Side-chain replacements in a minibinder against PqqD

The binder covers a surface of coenzyme PQQ synthesis protein D (PqqD), from Rhodobacterales, that joins the face of several strands to a short hydrophobic helical segment, with loops bearing acidic residues around the edge. The binder has 88 residues and three helices. All structures and binding outcomes described here are computational predictions, not experimental measurements.

Target sequence: MSKRYKTAGPDIVHEKFGDDLVVLNLASGQYFGLNTTGATLWEALIAGHSAAQIGADADTSTTAQAFADHLQNLNLIEIDESVADGAAYTQISLNEVPVIEVYDDLADLIVADPIHDVDAEAGWPKAPAEQS

Starting binder: NEAGRPASPEENRELVIGMRRRLDWLQEEYDEMNAADASLSEAERERRARRWEIVYQILVRILRMIEAGDASGLSERERRRLLRFDRQ

Structure prediction before any mutation:
């Protein structure tokens, strides 16, 4: 059964820089770097193409499906049963294995929710606490 | 629930203010964290700086969408976060 996908929600945002793609999860503060092959698969998957459509052969389709499963396990994509067929199918040539790297070195910063203003009751900032 | 609810023009203006304040605050916090971190080699520091720039530009793109009147890509959680920054 061919699975089709969408991003896991509005907190999953991405941007392409040159040949690389970065995905940011605004809820967790994790971000993800995809190599060129991973970026190509990401774009095809969130456009609604199944792994079976993407691969020119069974090995490519199996690789694309394994990558989609990995993205789903990272909470970046989810199955979308409402996707309609109709877009032109473009097969993808795989020169490398798709790679995604997970980064959380900025996660605390990205999810921080500082209360830096004066305390309404006390009128004075407190010693720094973990920003929520 | 792919598309978020539309924001009123007043709410949209508040989201813009909040996002601008958040971006300014994030840049200051990043600079402070980066200055305090002596553990990275020069190459590792440069790689993190490039990743920070990309993350920052993603957030700037979100700001530009809100400035154009389109808050539909913001989750309710993210809208609440931005409105808290607006009230600083």
């Amino acid at each position: 059964m061919s699975k089709r996908y969408k991003t896991a929600g509005p907190d999953i945002v991405h941007e392409k820089f040159g040949d690389d793609l970065v995905v940011l999860n605004l809820a967790s503060g994790q971000y993800f770097g995809l190599n060129t092959t991973g970026a190509t698969l990401w774009e095809a998957l969130i456009a609604g193409h199944s792994a079976a459509q993407i691969g020119a052969d069974a090995d490519t389709s199996t690789t694309a499906q394994a990558f989609a499963d990995h993205l789903q396990n990272l909470n970046l994509i989810e199955i979308d049963e409402s996707v309609a067929d109709g877009a032109a199918y473009t097969q993808i040539s795989l020169n490398e294995v798709p790679v995604i790297e997970v980064y959380d070195d900025l996660a605390d910063l990205i999810v921080a929710d500082p209360i830096h203003d004066v305390d309404a009751e006390a009128g004075w900032p407190k010693a720094p606490a973990e920003q929520s | 629930n792919e598309a978020g609810r539309p924001a009123s023009p007043e709410e949209n203006r508040e989201l813009v203010i909040g996002m601008r304040r958040r971006l300014d605050w994030l840049q200051e916090e990043y600079d402070e964290m980066n200055a305090a971190d002596a553990s990275l080699s020069e190459a590792e520091r440069e790689r993190r700086a490039r990743r920070w720039e990309i993350v920052y530009q993603i957030l700037v793109r979100i700001l530009r969408m809100i400035e154009a009147g389109d808050a539909s890509g913001l989750s309710e959680r993210e809208r609440r976060r931005l409105l808290r920054f607006d009230r600083q």

In the starting model, the binder's first helix lies against target Leu106 and Leu109. Its second crosses the strands at target Phe17, Val22, Leu24 and Tyr31, and its third reaches the loops around target Asp11 and Asp113. Each trial makes one or two replacements in the reference, the best design up to that point. Target residues are identified as such; all others belong to the binder.

1. Replacing Arg22 with Tyr and Phe85 with Trp is favored by the calculation. Tyr22 keeps the arginine's hydrogen bond to the backbone of target Ile110. Where Phe85 simply rested on target Pro114, Trp85 also packs against target Ala112 and hydrogen-bonds to its backbone. The indole offers a larger face and a donor that phenylalanine lacks, which may explain the gain, although the effects of the two replacements are not separated. Both enter the reference.

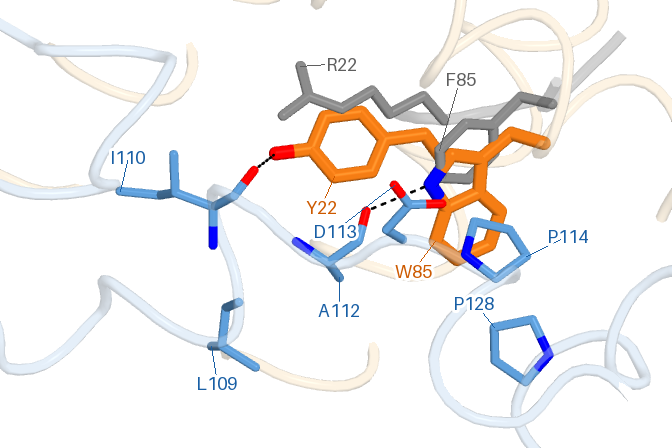
Arg22 to Tyr and Phe85 to Trp near target Ile110, Ala112 and Pro114, with old side chains gray, new ones orange and target residues blue. Only one of the repeated predictions is pictured each time, with dashes for its possible hydrogen bonds; some don't hold up in repeat predictions, and the text doesn't count them.

2. The calculation disfavors Ser75 to Arg. Serine sits in a binder loop against target Pro10 and hydrogen-bonds to target Asp11. Arginine forms a salt bridge there instead, but nearby Arg77 loses its hold on target Ala27 and the backbone of target Leu26. The longer, charged side chain may unsettle a neighbor that already pairs with the same aspartate.

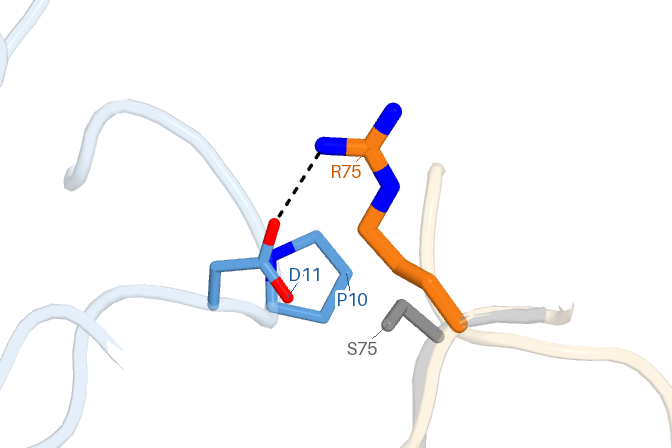
Ser75 to Arg beside target Pro10 and Asp11.

3. Ile58 to Met, combined with Arg84 to Gln, makes essentially no difference. Methionine fills the same site in the middle of the second helix, among target Val13, His14, Glu15, Val22 and Leu24. Gln84 stays on target Pro114 but gives up the salt bridge to target Asp113, suggesting that this ion pair is dispensable. The reference is unchanged.

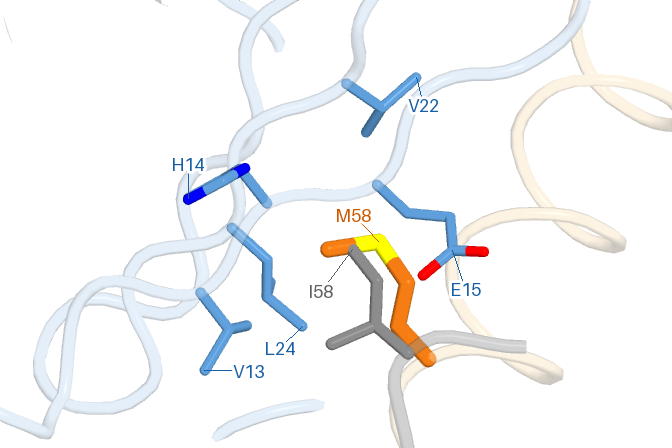
Ile58 to Met among target Val13, His14, Glu15, Val22 and Leu24.

4. Glu53 to Trp is neither favored nor disfavored. The glutamate has no persistent contact with the target, and tryptophan only grazes target Phe17. A large ring presumably adds little where it cannot be buried, and it is not retained.

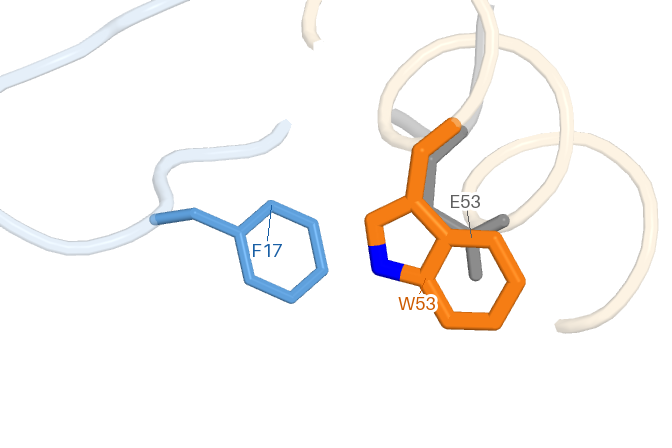
Glu53 to Trp near target Phe17.

5. With Arg50 to Lys and Ile62 to Leu, the calculation again finds little change. Neither basic side chain at position 50 engages the target steadily. Leu62 packs on target Leu26, which isoleucine only brushed, but the closer fit brings no evident benefit and the reference stands.

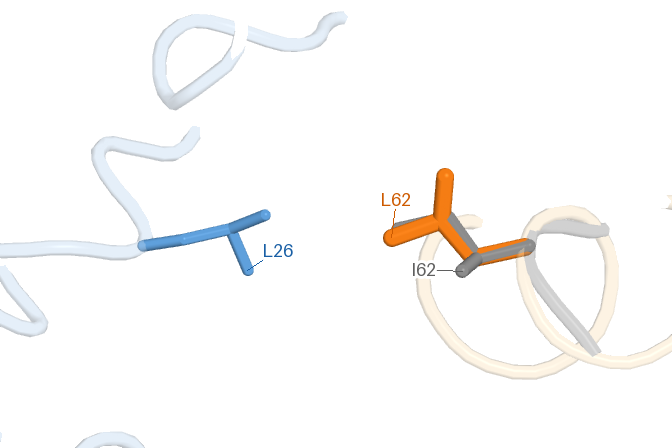
Ile62 to Leu beside target Leu26.

6. Leu26 to Glu together with Arg48 to Leu is strongly disfavored. In the reference, the binder's Leu26 packs on target Leu109, while Arg48 lies only loosely against target Asp105. The variant cannot be placed on the target with confidence, so its contacts are unknown. Putting a carboxylate against a hydrophobic surface is a plausible cause, but the loss of Arg48 may contribute.

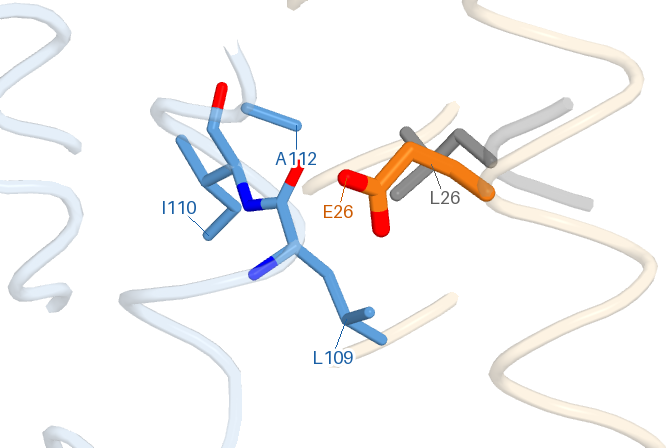
Leu26 to Glu near target Leu109, Ile110 and Ala112, with the variant laid onto the reference pose.

7. Shortening Gln88 to Asn leaves the outcome about level. Both amides rest on target Pro114, so the binder's terminal position appears to accommodate either length. Glutamine is kept.

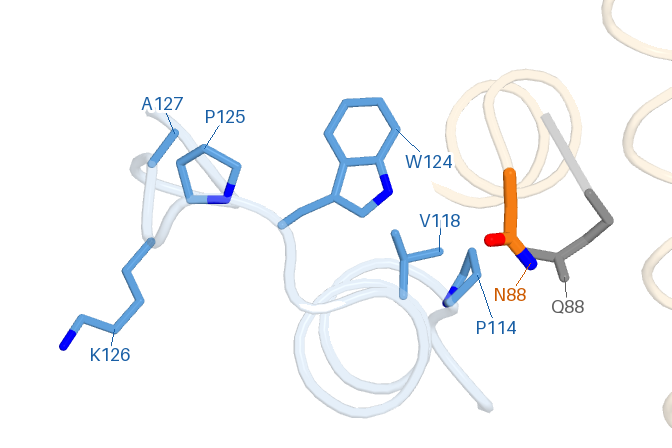
Gln88 to Asn near target Pro114, Val118 and Trp124.

8. Ile54 to Lys is favored by the calculation. Lysine packs on target Phe17 and Val22 as isoleucine did, while Val55 gains contact with target Leu24 and Ile58 trades target His14 for Phe17. The lysine's methylene groups can supply hydrophobic contact, and its charge may suit the nearby target Glu15 and Asp20. No salt bridge appears, however, so that explanation is tentative. Lys54 joins the reference.

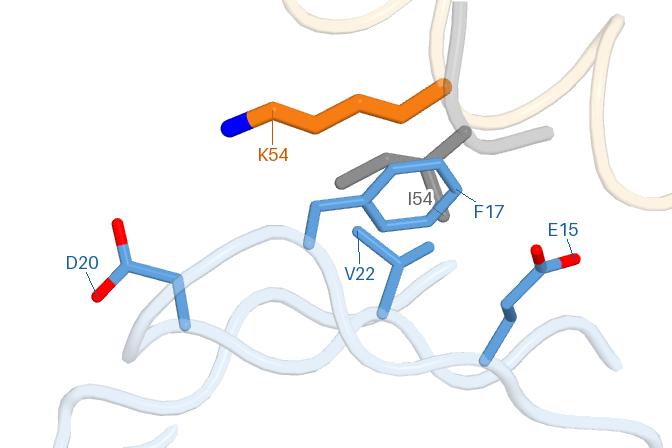
Ile54 to Lys near target Glu15, Phe17, Asp20 and Val22.

9. Trp85 to Ile is disfavored. Isoleucine still touches target Pro114, but both the packing on target Ala112 and the hydrogen bond to its backbone disappear. This single replacement supports the inference that the indole is useful for its reach and its donor, beyond being hydrophobic.

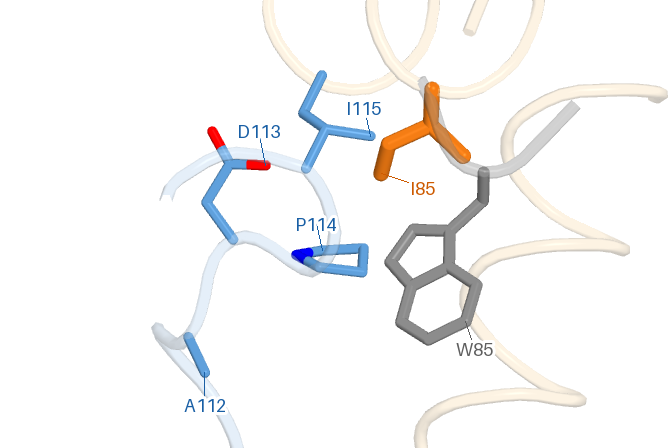
Trp85 to Ile near target Ala112, Asp113 and Pro114.

10. The calculation strongly disfavors Ile58 to Thr paired with Arg81 to Glu. The smaller, more polar threonine no longer reaches target Phe17, Val22 or Leu24. Glu81 abandons the arginine's contacts with target Asp113 and the backbone of target Ala112, lying instead on target Trp124 and Pro125, and the binder shifts. Poorer packing and a reversed charge near an aspartate could both be responsible.

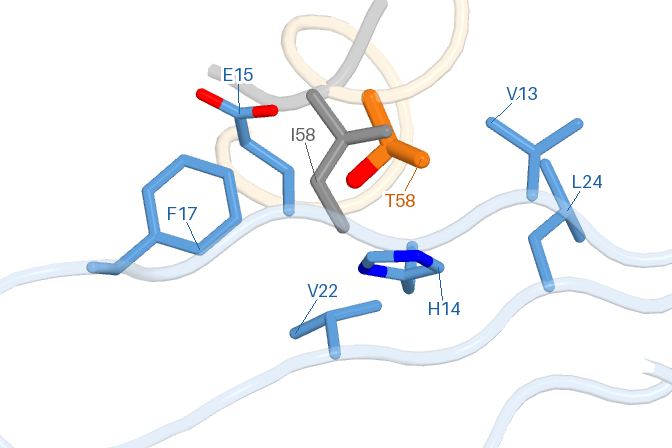
Ile58 to Thr among target Val13, Glu15, Phe17, Val22 and Leu24.

11. Arg61 to Gln with Trp85 to Arg is also disfavored. Arg61 bonds to the backbone of target His14 and pairs with target Glu15, whereas glutamine makes no lasting contact. Arg85 leaves target Ala112 and Pro114 for target His116, and the pose moves. Interactions are lost on separate helices, so neither replacement can be blamed alone.

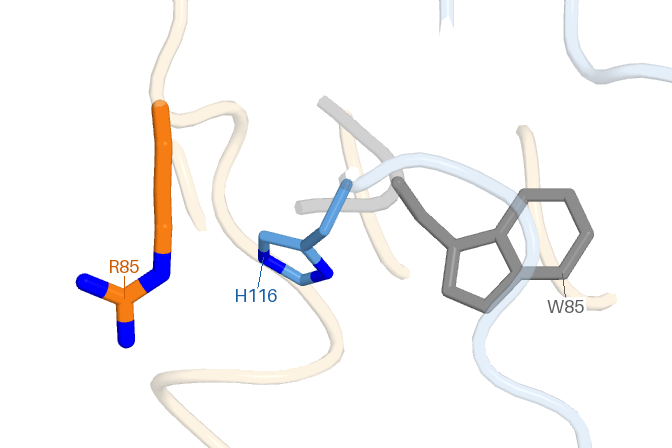
Trp85 to Arg near target His116, with the old binder laid onto the new pose.

12. Replacing Lys54 with Arg and Arg81 with Met is disfavored by the calculation. Arg54 preserves the packing on target Phe17 and Val22 and adds a salt bridge to target Asp20. Met81, which cannot donate the arginine's hydrogen bond, retains only a glancing contact with target Ala112 and Asp113. The loss probably lies at position 81, though Arg54 is not tested by itself.

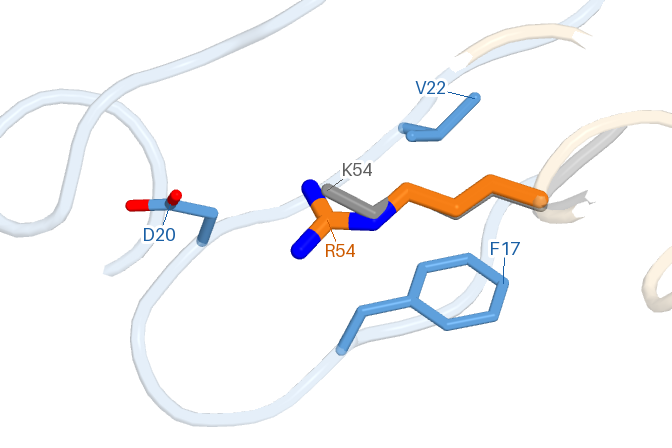
Lys54 to Arg near target Phe17, Asp20 and Val22.

13. Ile58 to Glu, on its own, is heavily disfavored. Glutamate remains against target Val13 and Val22 but loses target Phe17 and Leu24. It brings a negative charge into a largely nonpolar site next to target Glu15, so dehydration and repulsion are both likely costs. Methionine, which was tolerated here, avoids both.

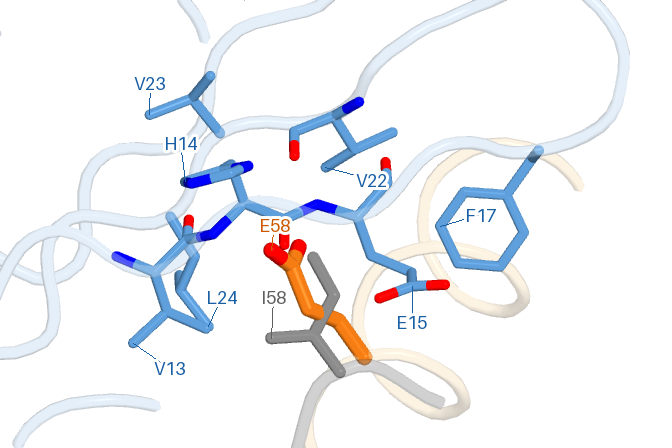
Ile58 to Glu among target Val13, Glu15, Phe17, Val22 and Leu24.

14. The calculation disfavors Arg81 to Phe. The ring gives up the hydrogen bond to the backbone of target Ala112 and the contact with target Asp113, and only skims target Trp124. The binder shifts, and Arg77 loses its salt bridge to target Asp11. Taken with the glutamate and methionine variants, this suggests that position 81 needs a long, positively charged donor.

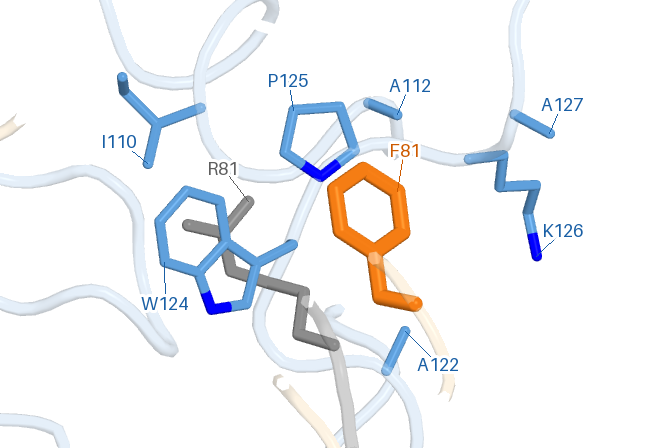
Arg81 to Phe near target Ile110, Ala112, Trp124 and Pro125.

15. Leu59 to Ala combined with Glu78 to Gln is strongly disfavored. Alanine is too short to keep the leucine's contact with target Leu24. Gln78 turns from target Leu26 to hydrogen-bond with target Asp11 and the backbone of target Pro10, while Ser75 and Arg77 lose hydrogen bonds of their own. The new bonds may merely displace existing ones, and the missing leucine may leave a gap; the trial cannot distinguish these costs.

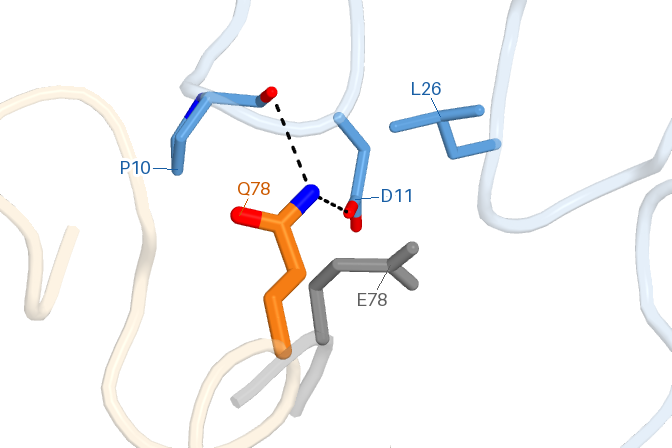
Glu78 to Gln near target Pro10, Asp11 and Leu26.

16. Arg84 to His has little effect on the outcome. Histidine exchanges the salt bridge with target Asp113 for a hydrogen bond, stays on target Pro114 and also touches target Ile115. As with glutamine earlier, a polar side chain seems sufficient here. Arginine remains in the reference.

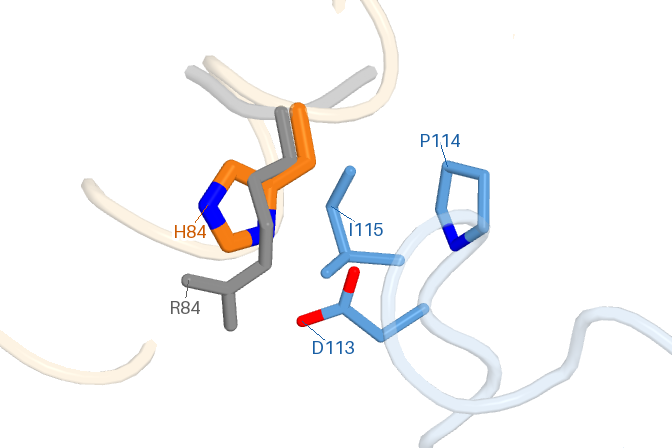
Arg84 to His beside target Asp113, Pro114 and Ile115.

17. Ile58 to Val with Ser75 to Lys is strongly disfavored by the calculation. Valine keeps the hydrophobic partners of isoleucine but loses target Glu15. Lys75 forms a salt bridge to target Asp11, while Arg77 loses its own and Trp25 leaves target Leu109 and Ala112. As with Arg75, a basic residue may be interfering with Arg77, and the smaller valine may also fill its site less well.

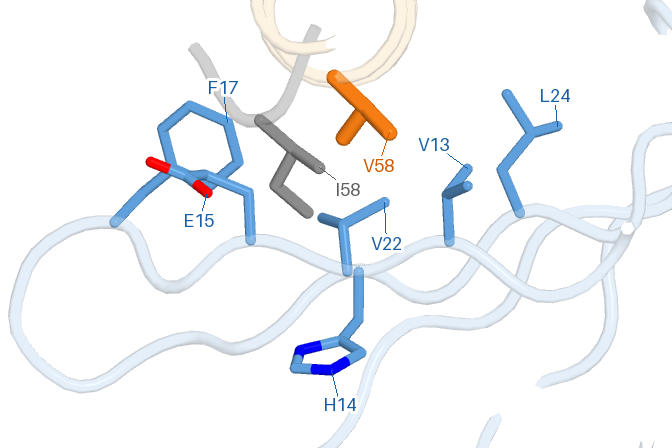
Ile58 to Val among target Val13, Glu15, Phe17, Val22 and Leu24.

18. Ile62 to Val is essentially neutral. In this reference isoleucine packs on target Val13 and Leu26, and valine holds neither contact. Since leucine was also tolerated, this packing appears to contribute little. The replacement is not adopted.

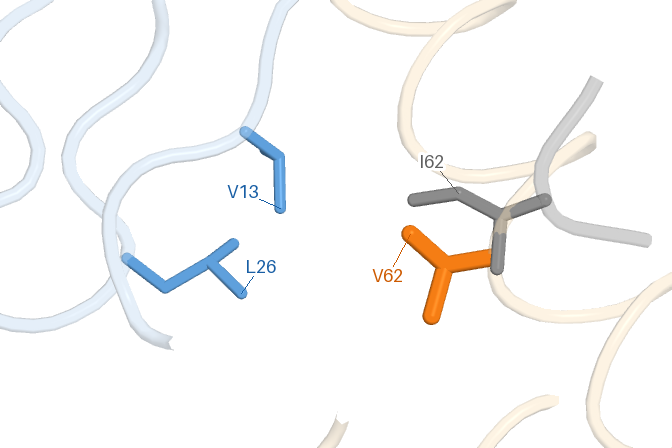
Ile62 to Val near target Val13 and Leu26.

The best design overall is the one from trial 8, carrying Arg22 to Tyr, Ile54 to Lys and Phe85 to Trp. The calculation strongly favors it over the starting binder and models its interface with confidence.

Final binder: NEAGRPASPEENRELVIGMRRYLDWLQEEYDEMNAADASLSEAERERRARRWEKVYQILVRILRMIEAGDASGLSERERRRLLRWDRQ

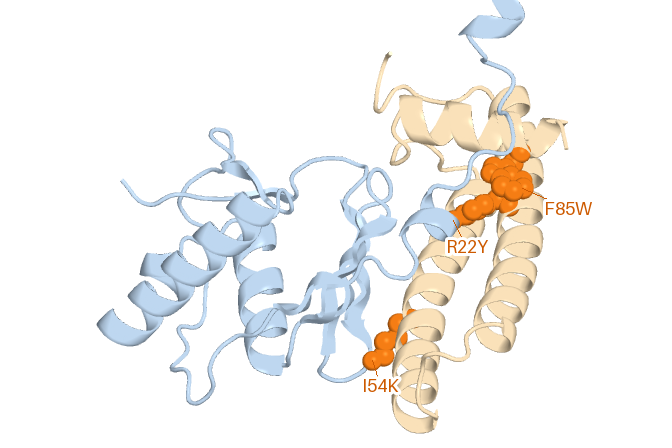
The whole final complex, with the target pale blue, the binder pale orange and the side chains that differ from the start as orange spheres.

Against this target, the predictions favor a hydrophobic center bordered by well-placed hydrogen-bond donors. On the strands, position 58 calls for a nonpolar side chain the size of isoleucine or methionine, supported by Val55 and Leu59, with lysine at 54 lying across target Phe17 and Val22. The first helix covers target Leu106 and Leu109 with side chains such as Trp25, Leu26, Tyr30 and Met33. At the backbone of target Ala112, arginine is preferred at 81 and tryptophan at 85, while the small Ser75 shares target Asp11 with Arg77. Tyr22, Arg51 and Arg61 add polar contacts in the model, though none is tested alone. Positions 50, 53, 62, 84 and 88 tolerate the replacements tried.

The predictions weigh against an acidic residue at 58 and probably at 26, a long basic residue at 75, and the loss of the donors at 81 and 85. They also caution against judging a replacement by a new salt bridge, since the variants that gain one at 54 or 75 lose other contacts and are disfavored overall.